# Pairing a strand and covering a helix on a fungal DJ-1/PfpI domain

This site asks a binder to satisfy exposed backbone groups along a strand while covering a neighboring nonpolar surface rimmed with charges. The target is a DJ-1/PfpI domain-containing protein from Agaricomycetes, possibly just one domain of it, and the binder is a 66-residue minibinder. Every structure and binding effect described here is computed, not measured.

Target: MSTRKNVLFVFTSVDKNLLGNPSGWYLPEGAHPYYVLSPKHNITFASPKGPNPPVDSVSIDQFKDDDECVKFLGDSVAQKFLAEAKKLSDVNAKDYDAVLYVGGCITPRFPVHKRLEAEQASLNGFF

Starting binder: EKFKRYVDAYLIIPPNNPDRNRKYEFRFKDEYDADKDDKLSRKEFRDFVKDKIVKLAKKALDVLDQ

Here is the predicted structure of the unmutated complex.
């Protein structure tokens, strides 16, 4: 058995863009890395606000023909990890071998860059 | 509508790793203006985004498997 590492996925907690419209973490940014990494390594989910980080509903429609994205939305193990996601303030970076940030969708009219940069600064504070 | 996408996924290696502070930032910078003048089909855009994200995850896998 190869050595299993501990990988932390940090999902954005942002649920609205700057105009107040629904937003959230981008579906393929969570789904595809999960299925690449989870066969070999231990995956833990977290978000700045903790449980139930909001998925970007637009990305669900955009990727409805992406088999892994559809699978992820019905994967009871992955969905339980989201429902029980750790609050980022309760997470110690020293417990993990790697961190993957699952961010939101960015458009030129509704930039989420400022919020992603703020969350990135919080992640940089682990170091 | 015009869609510019950033795949803003970071691989951050915590302090207990010799490669500490090597940040693997992968941004999907090939922005394509699909607003009203779509030059990529919905399938082509989806496949392009998926390819970039899977490549990022495989880089993470390679680092972890050393």
């Amino acid at each position: 058995m190869s050595t299993r590492k501990n990988v932390l996925f940090v999902f954005t907690s942002v649920d609205k863009n700057l105009l107040g419209n629904p937003s959230g973490w981008y579906l393929p940014e969570g789904a595809h890395p999960y299925y690449v990494l989870s066969p070999k390594h231990n995956i833990t989910f977290a978000s700045p606000k903790g449980p139930n980080p909001p998925v970007d509903s637009v990305s669900i429609d955009q990727f409805k023909d992406d088999d892994e994205c559809v699978k992820f939305l019905g994967d009871s193990v992955a969905q339980k990890f989201l429902a029980e996601a750790k609050k980022l303030s309760d997470v110690n970076a020293k417990d993990y071998d790697a961190v993957l940030y699952v961010g939101g969708c960015i458009t030129p009219r509704f930039p989420v860059h400022k919020r992603l940069e703020a969350e990135q600064a919080s992640l940089n504070g682990f170091f | 509508e015009k869609f510019k996408r950033y795949v803003d996924a970071y691989l951050i290696i915590p302090p207990n790793n010799p490669d500490r502070n090597r940040k693997y930032e992968f941004r999907f910078k090939d922005e394509y203006d699909a607003d009203k003048d779509d030059k990529l089909s919905r399938k082509e855009f989806r496949d392009f985004v998926k390819d970039k994200i899977v490549k990022l995850a495989k880089k993470a896998l390679d680092v972890l498997d050393q």

Initially, the binder's first strand pairs with target V99 and Y101, while its helix lies across target P33, V36 and F63. Mutations always refer to the binder, and each trial builds on the best design so far.

## 1. R5F and K23I

R5 rests against target Y26 and C105, while loop residue K23 grazes target N124. Predicted affinity is essentially unchanged. F5 keeps only C105, and I23 finds no steady partner. Binder Y6 gains a backbone hydrogen bond as Y10 loses a hydrogen bond to target Q120, perhaps an even trade.

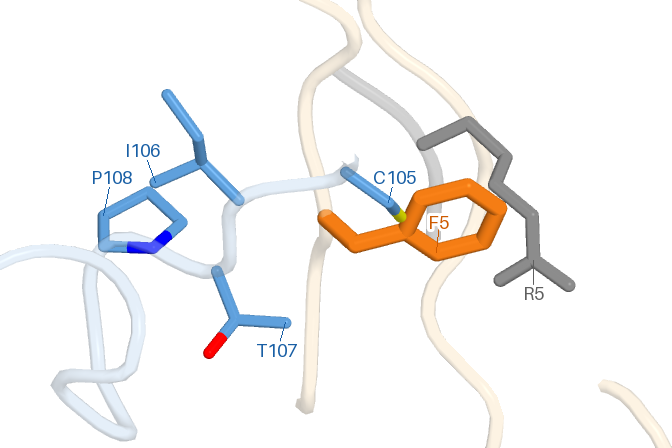
R5F near target C105 and T107, with the old binder overlaid on the new pose; close-ups show old side chains gray, new ones orange and target residues blue. Dashes in these pictures mark polar contacts in a single prediction; the description keeps to bonds found in a majority of the models.

## 2. Y10W, P15I and I53V

Strand residue Y10 contacts target Y101 and Q120, loop residue P15 meets target F127, and helical I53 covers target P28, E29 and P33. The variant ranks about the same. The pose shifts: I15 pairs with the backbone of target D97, but pairing with V99 and Y101 disappears, and the smaller V53 leaves P28. Gains and losses plausibly cancel.

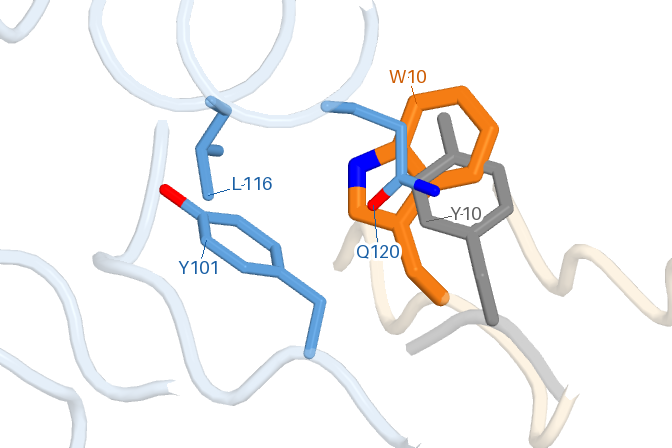
Y10W beside target Y101, L116 and Q120.

## 3. R5F, L11I and P14K

R5 touches target Y26 and C105, strand residue L11 meets target A98, and loop residue P14 lies against target A93 and Y96 through A98. Predicted affinity increases, and all three mutations carry forward.

F5 now contacts target Q62, C105 and T107, I11 reaches target L100, and K14 pairs with the backbone of target D97. Lysine has the backbone NH that proline lacks, so it may extend the strand pairing, though no mutation is isolated.

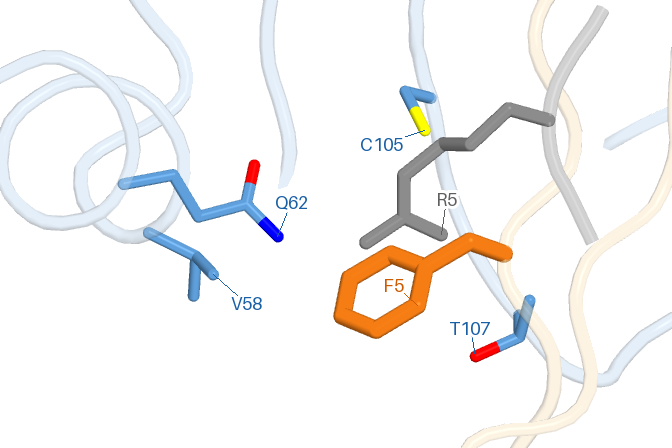
R5F near target Q62, C105 and T107, with the old binder overlaid on the new pose.

## 4. V7F and A57V

V7 sits against target Y26 and C105, and helical A57 against target P33 and V36. No clear change in affinity is predicted. F7 keeps the same partners. V57 adds target L37, but binder L61 loses V36, so the added bulk may only redistribute packing.

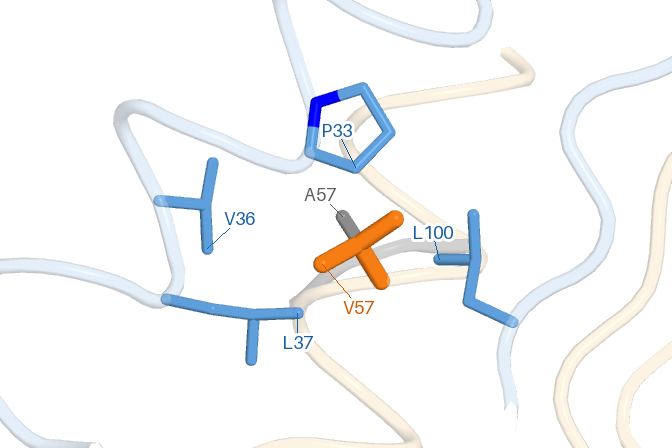
A57V among target P33, V36, L37 and L100.

## 5. F45N and V49T

In the helix, F45 brushes target Y26 and Q62, and V49 leans on target F63. The ranking holds level. N45 has no steady contact, while T49 retains F63, probably because threonine resembles valine in shape.

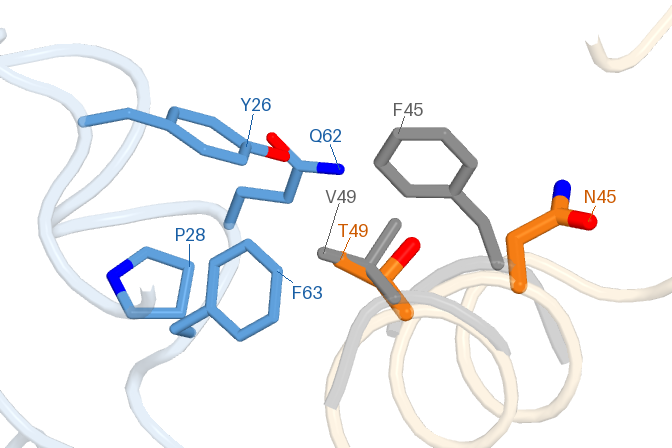
V49T and F45N near target Y26, P28, Q62 and F63.

## 6. Y10W, K29Q and V54I

Y10 contacts target Y101, Q120 and N124. K29, on the binder's second strand, forms a salt bridge with target E117, and helical V54 touches target H32. Expected affinity stays about where it is. W10 preserves backbone pairing and adds target L123, I54 keeps H32, and the salt bridge disappears. Broader packing may offset that loss.

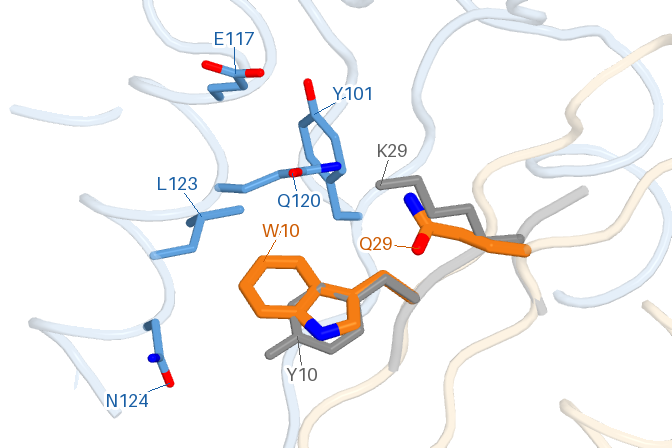
Y10W and K29Q near target Y101, E117, Q120 and N124.

## 7. Y6L and R42G

Y6 pairs with the backbone of target I106 and touches target H113, while helical R42 forms a salt bridge with target D61. The mutations are predicted to leave binding much as it is. L6 keeps the pairing and nestles against I106, while G42 has no steady partner. Neither original side chain appears essential.

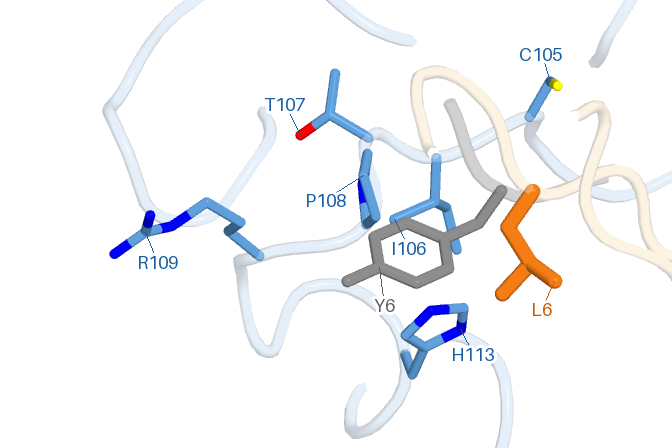
Y6L beside target I106 and H113.

## 8. K14S and K50F

K14 pairs with target D97 and touches target F127, while helical K50 lies against target H32. This combination is expected to reduce affinity. S14 and F50 retain those partners, so contacts explain little. Removing positive charge near target D97 and D66 is one possible cause.

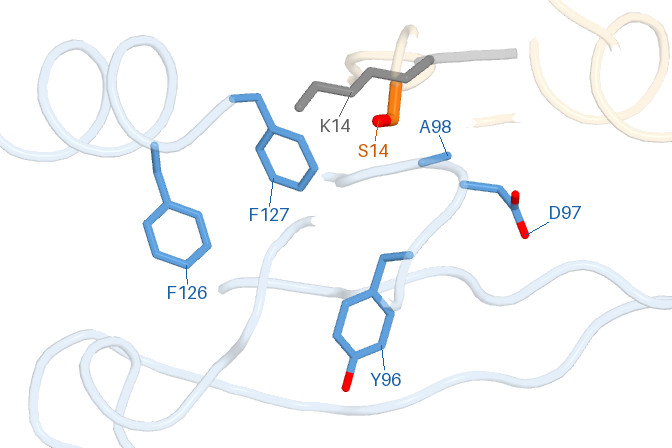
K14S near target Y96, D97 and F127.

## 9. Y6E, V7I and I13A

Along the first strand, Y6 contacts target I106 and H113, V7 target Y26 and C105, and I13 target A98. The design ranks alongside the best so far. E6 keeps its backbone bond, I7 retains only Y26, and A13 scarcely reaches A98. Binder L64 moves onto target D97 and A98, possibly compensating.

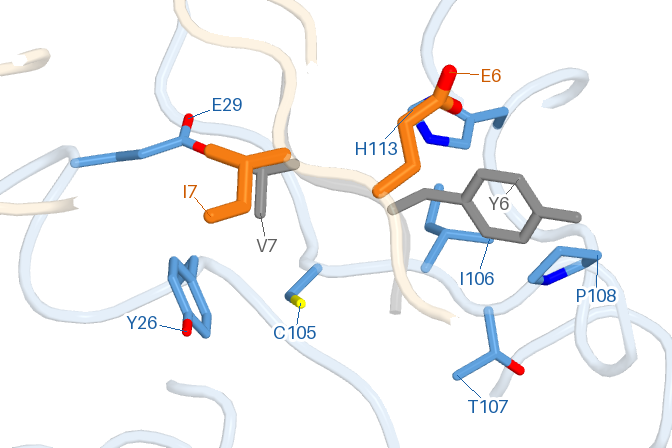
Y6E and V7I near target Y26, C105, I106 and H113.

## 10. A9K and L64Q

Strand residue A9 touches target E29. Near the helix end, L64 lies against target K5 and H41, with a backbone hydrogen bond to K5. Predicted affinity decreases sharply. No reliable pose emerges, so the new contacts are unknown. Lysine may crowd a space suited to alanine, or glutamine may weaken nonpolar packing.

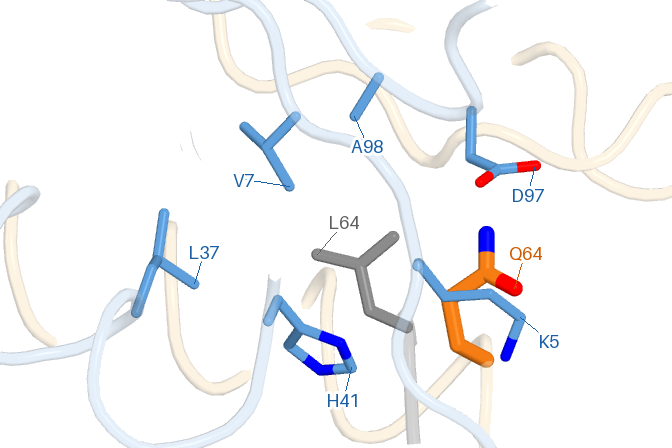
L64Q near target K5, V7 and H41, with the variant overlaid on the earlier design's pose.

## 11. Y6K and V54I

Y6 contacts target I106 and H113, and V54 meets target H32. The pair is predicted to improve binding, and both mutations are kept.

K6 preserves the backbone bond and lies along I106, I54 stays on H32, and binder K50 reaches target D66. The cause is unclear: V54I brings no net gain in trial 6, and leucine at position 6 makes the same contacts in trial 7.

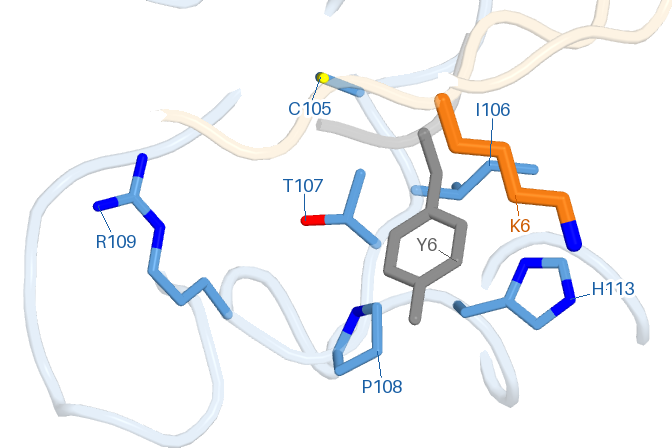
Y6K beside target I106, R109 and H113.

## 12. Y10E, K23I and R46I

Y10 hydrogen-bonds to target Y101 and N124, and K23 skims target N124 and F127. Helical R46 bonds to the backbone of target Q62 and touches F63. The variant ranks worse. E10 keeps only the Y101 backbone pairing, I23 has no steady contact, and I46 packs without hydrogen bonding. Losing the ring at 10 or the donor at 46 could be responsible.

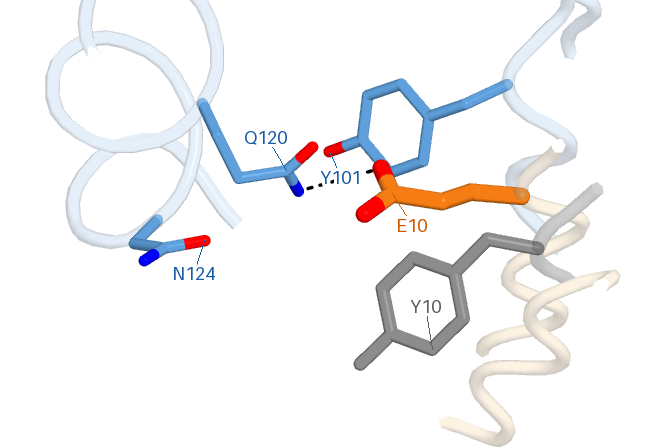
Y10E near target Y101, Q120 and N124.

## 13. Y10T, R27L and Q66F

Y10 bonds to target Y101 and N124. R27, on the second strand, only grazes target Q120, as terminal Q66 does target K5. Predicted affinity decreases. T10 keeps its pairing but loses N124, L27 has no steady partner, and F66 remains marginal. With tryptophan tolerated earlier, position 10 may prefer an aromatic ring, although accompanying mutations blur each comparison.

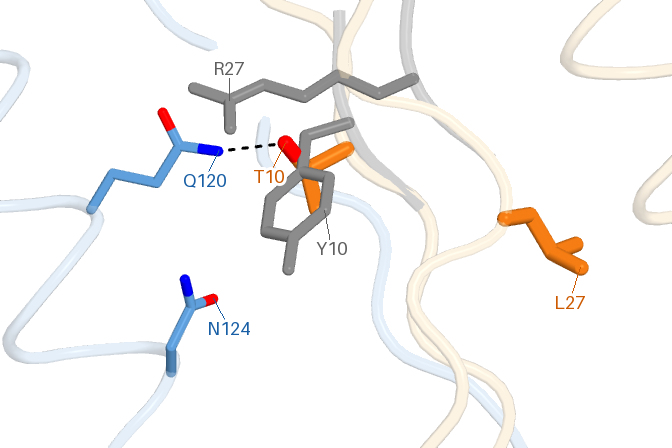
Y10T and R27L near target Q120 and N124.

## 14. K6R, I11L and K14D

K6 contacts target I106, and I11 target L100. K14 now bonds to the backbones of target A93, Y96 and D97 and touches F127. These mutations are predicted to impair binding severely.

R6 adds a salt bridge to target E117 and L11 retains L100, but D14 keeps only the D97 pairing. Aspartate's side chain cannot donate to backbone carbonyls and may repel D97, making K14D the likeliest cause, though it is not tested alone.

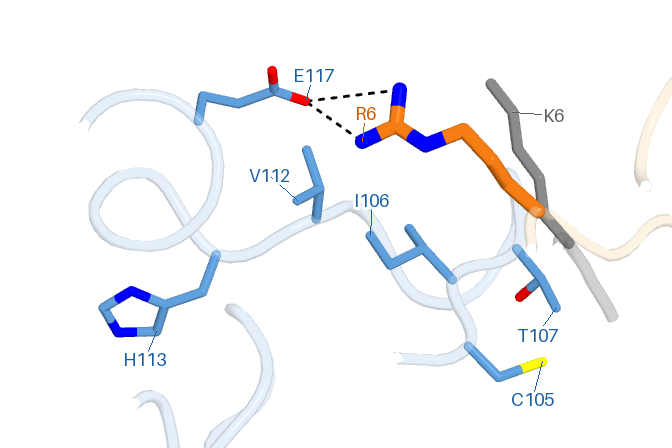
K6R near target I106, H113 and E117.

## 15. D8T and L61F

Strand residue D8 lightly touches target E29 and Q120, while helical L61 covers target V36, L37 and K40. Expected affinity drops. T8 bonds to the backbone of target G104 and contacts I106. F61 trades target V36 for H41, whose hydrogen bond with binder D65 disappears. The larger ring may unsettle the helix end.

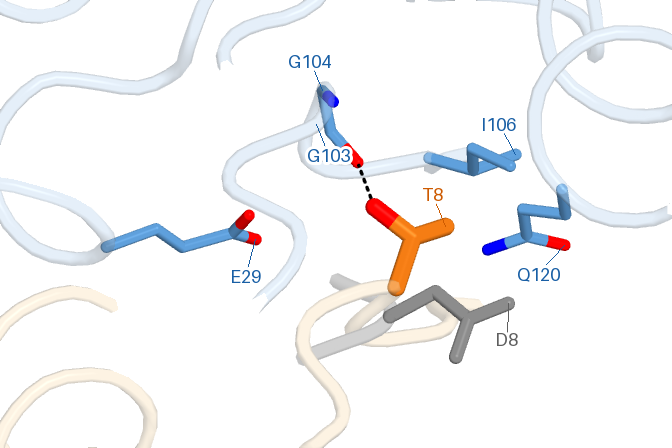
D8T near target E29, G104 and I106.

## 16. K4T and A57M

K4, early in the first strand, touches target P108, and A57 meets target P33 and V36. The combination is expected to enhance affinity, and both mutations are retained.

T4 makes a backbone hydrogen bond to target Q62, M57 extends to target L100, and binder K50 gains a salt bridge with target D67. Flexible methionine may fill space that the valine of trial 4 cannot reach, but its contribution is not separable from K4T.

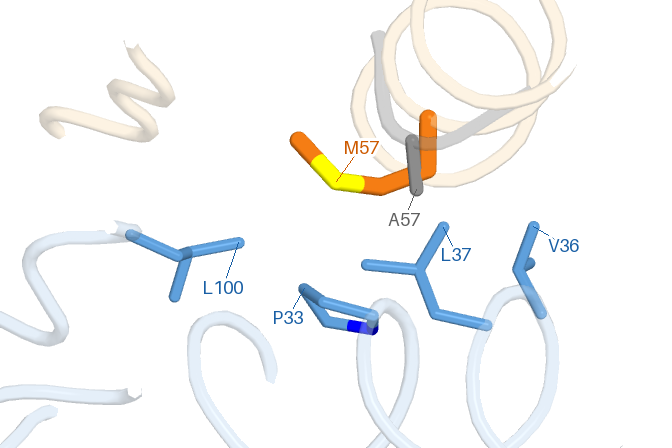
A57M among target P33, V36, L37 and L100.

## What this target wants from a binder

The best design overall carries K4T, R5F, Y6K, L11I, P14K, V54I and A57M. It ranks far better than the start, with a confidently predicted interface.

Final binder: EKFTFKVDAYIIIKPNNPDRNRKYEFRFKDEYDADKDDKLSRKEFRDFVKDKIIKLMKKALDVLDQ

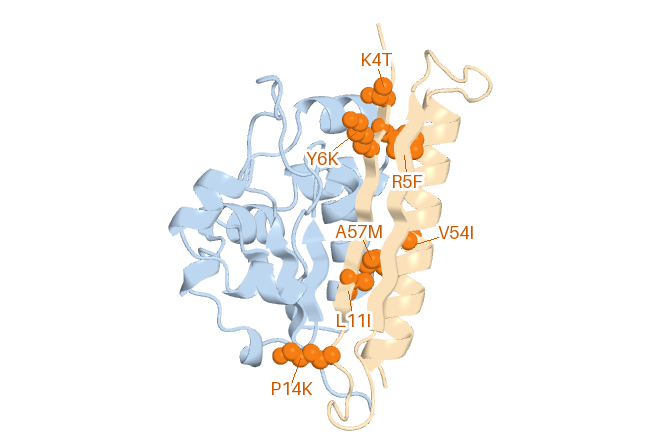
The final complex, with the target pale blue, the binder pale orange and side chains that differ from the start as orange spheres.

The predictions favor a strand whose positions 10, 12 and 14 pair with target Y101, V99 and D97. They favor an aromatic residue at 10, an aliphatic one at 11 against target L100, and lysine at 14 beside the backbone of target A93 and Y96.

Along the helix, they favor nonpolar side chains at 53, 54, 57, 61 and 64, covering the target from P28 to H41, with methionine at 57 reaching L100. At the rim, binder R46 bonds to target Q62, K50 meets target D66 and D67, and D65 meets target K40 and H41. Positions 6, 7, 42 and 45 appear more forgiving.

Because mutations come in groups, the warnings are tentative. The predictions chiefly disfavor aspartate at 14 and the combination of lysine at 9 with glutamine at 64. They also argue against small or acidic residues at 10, removing the lysines at 14 and 50 together, and combining threonine at 8 with phenylalanine at 61.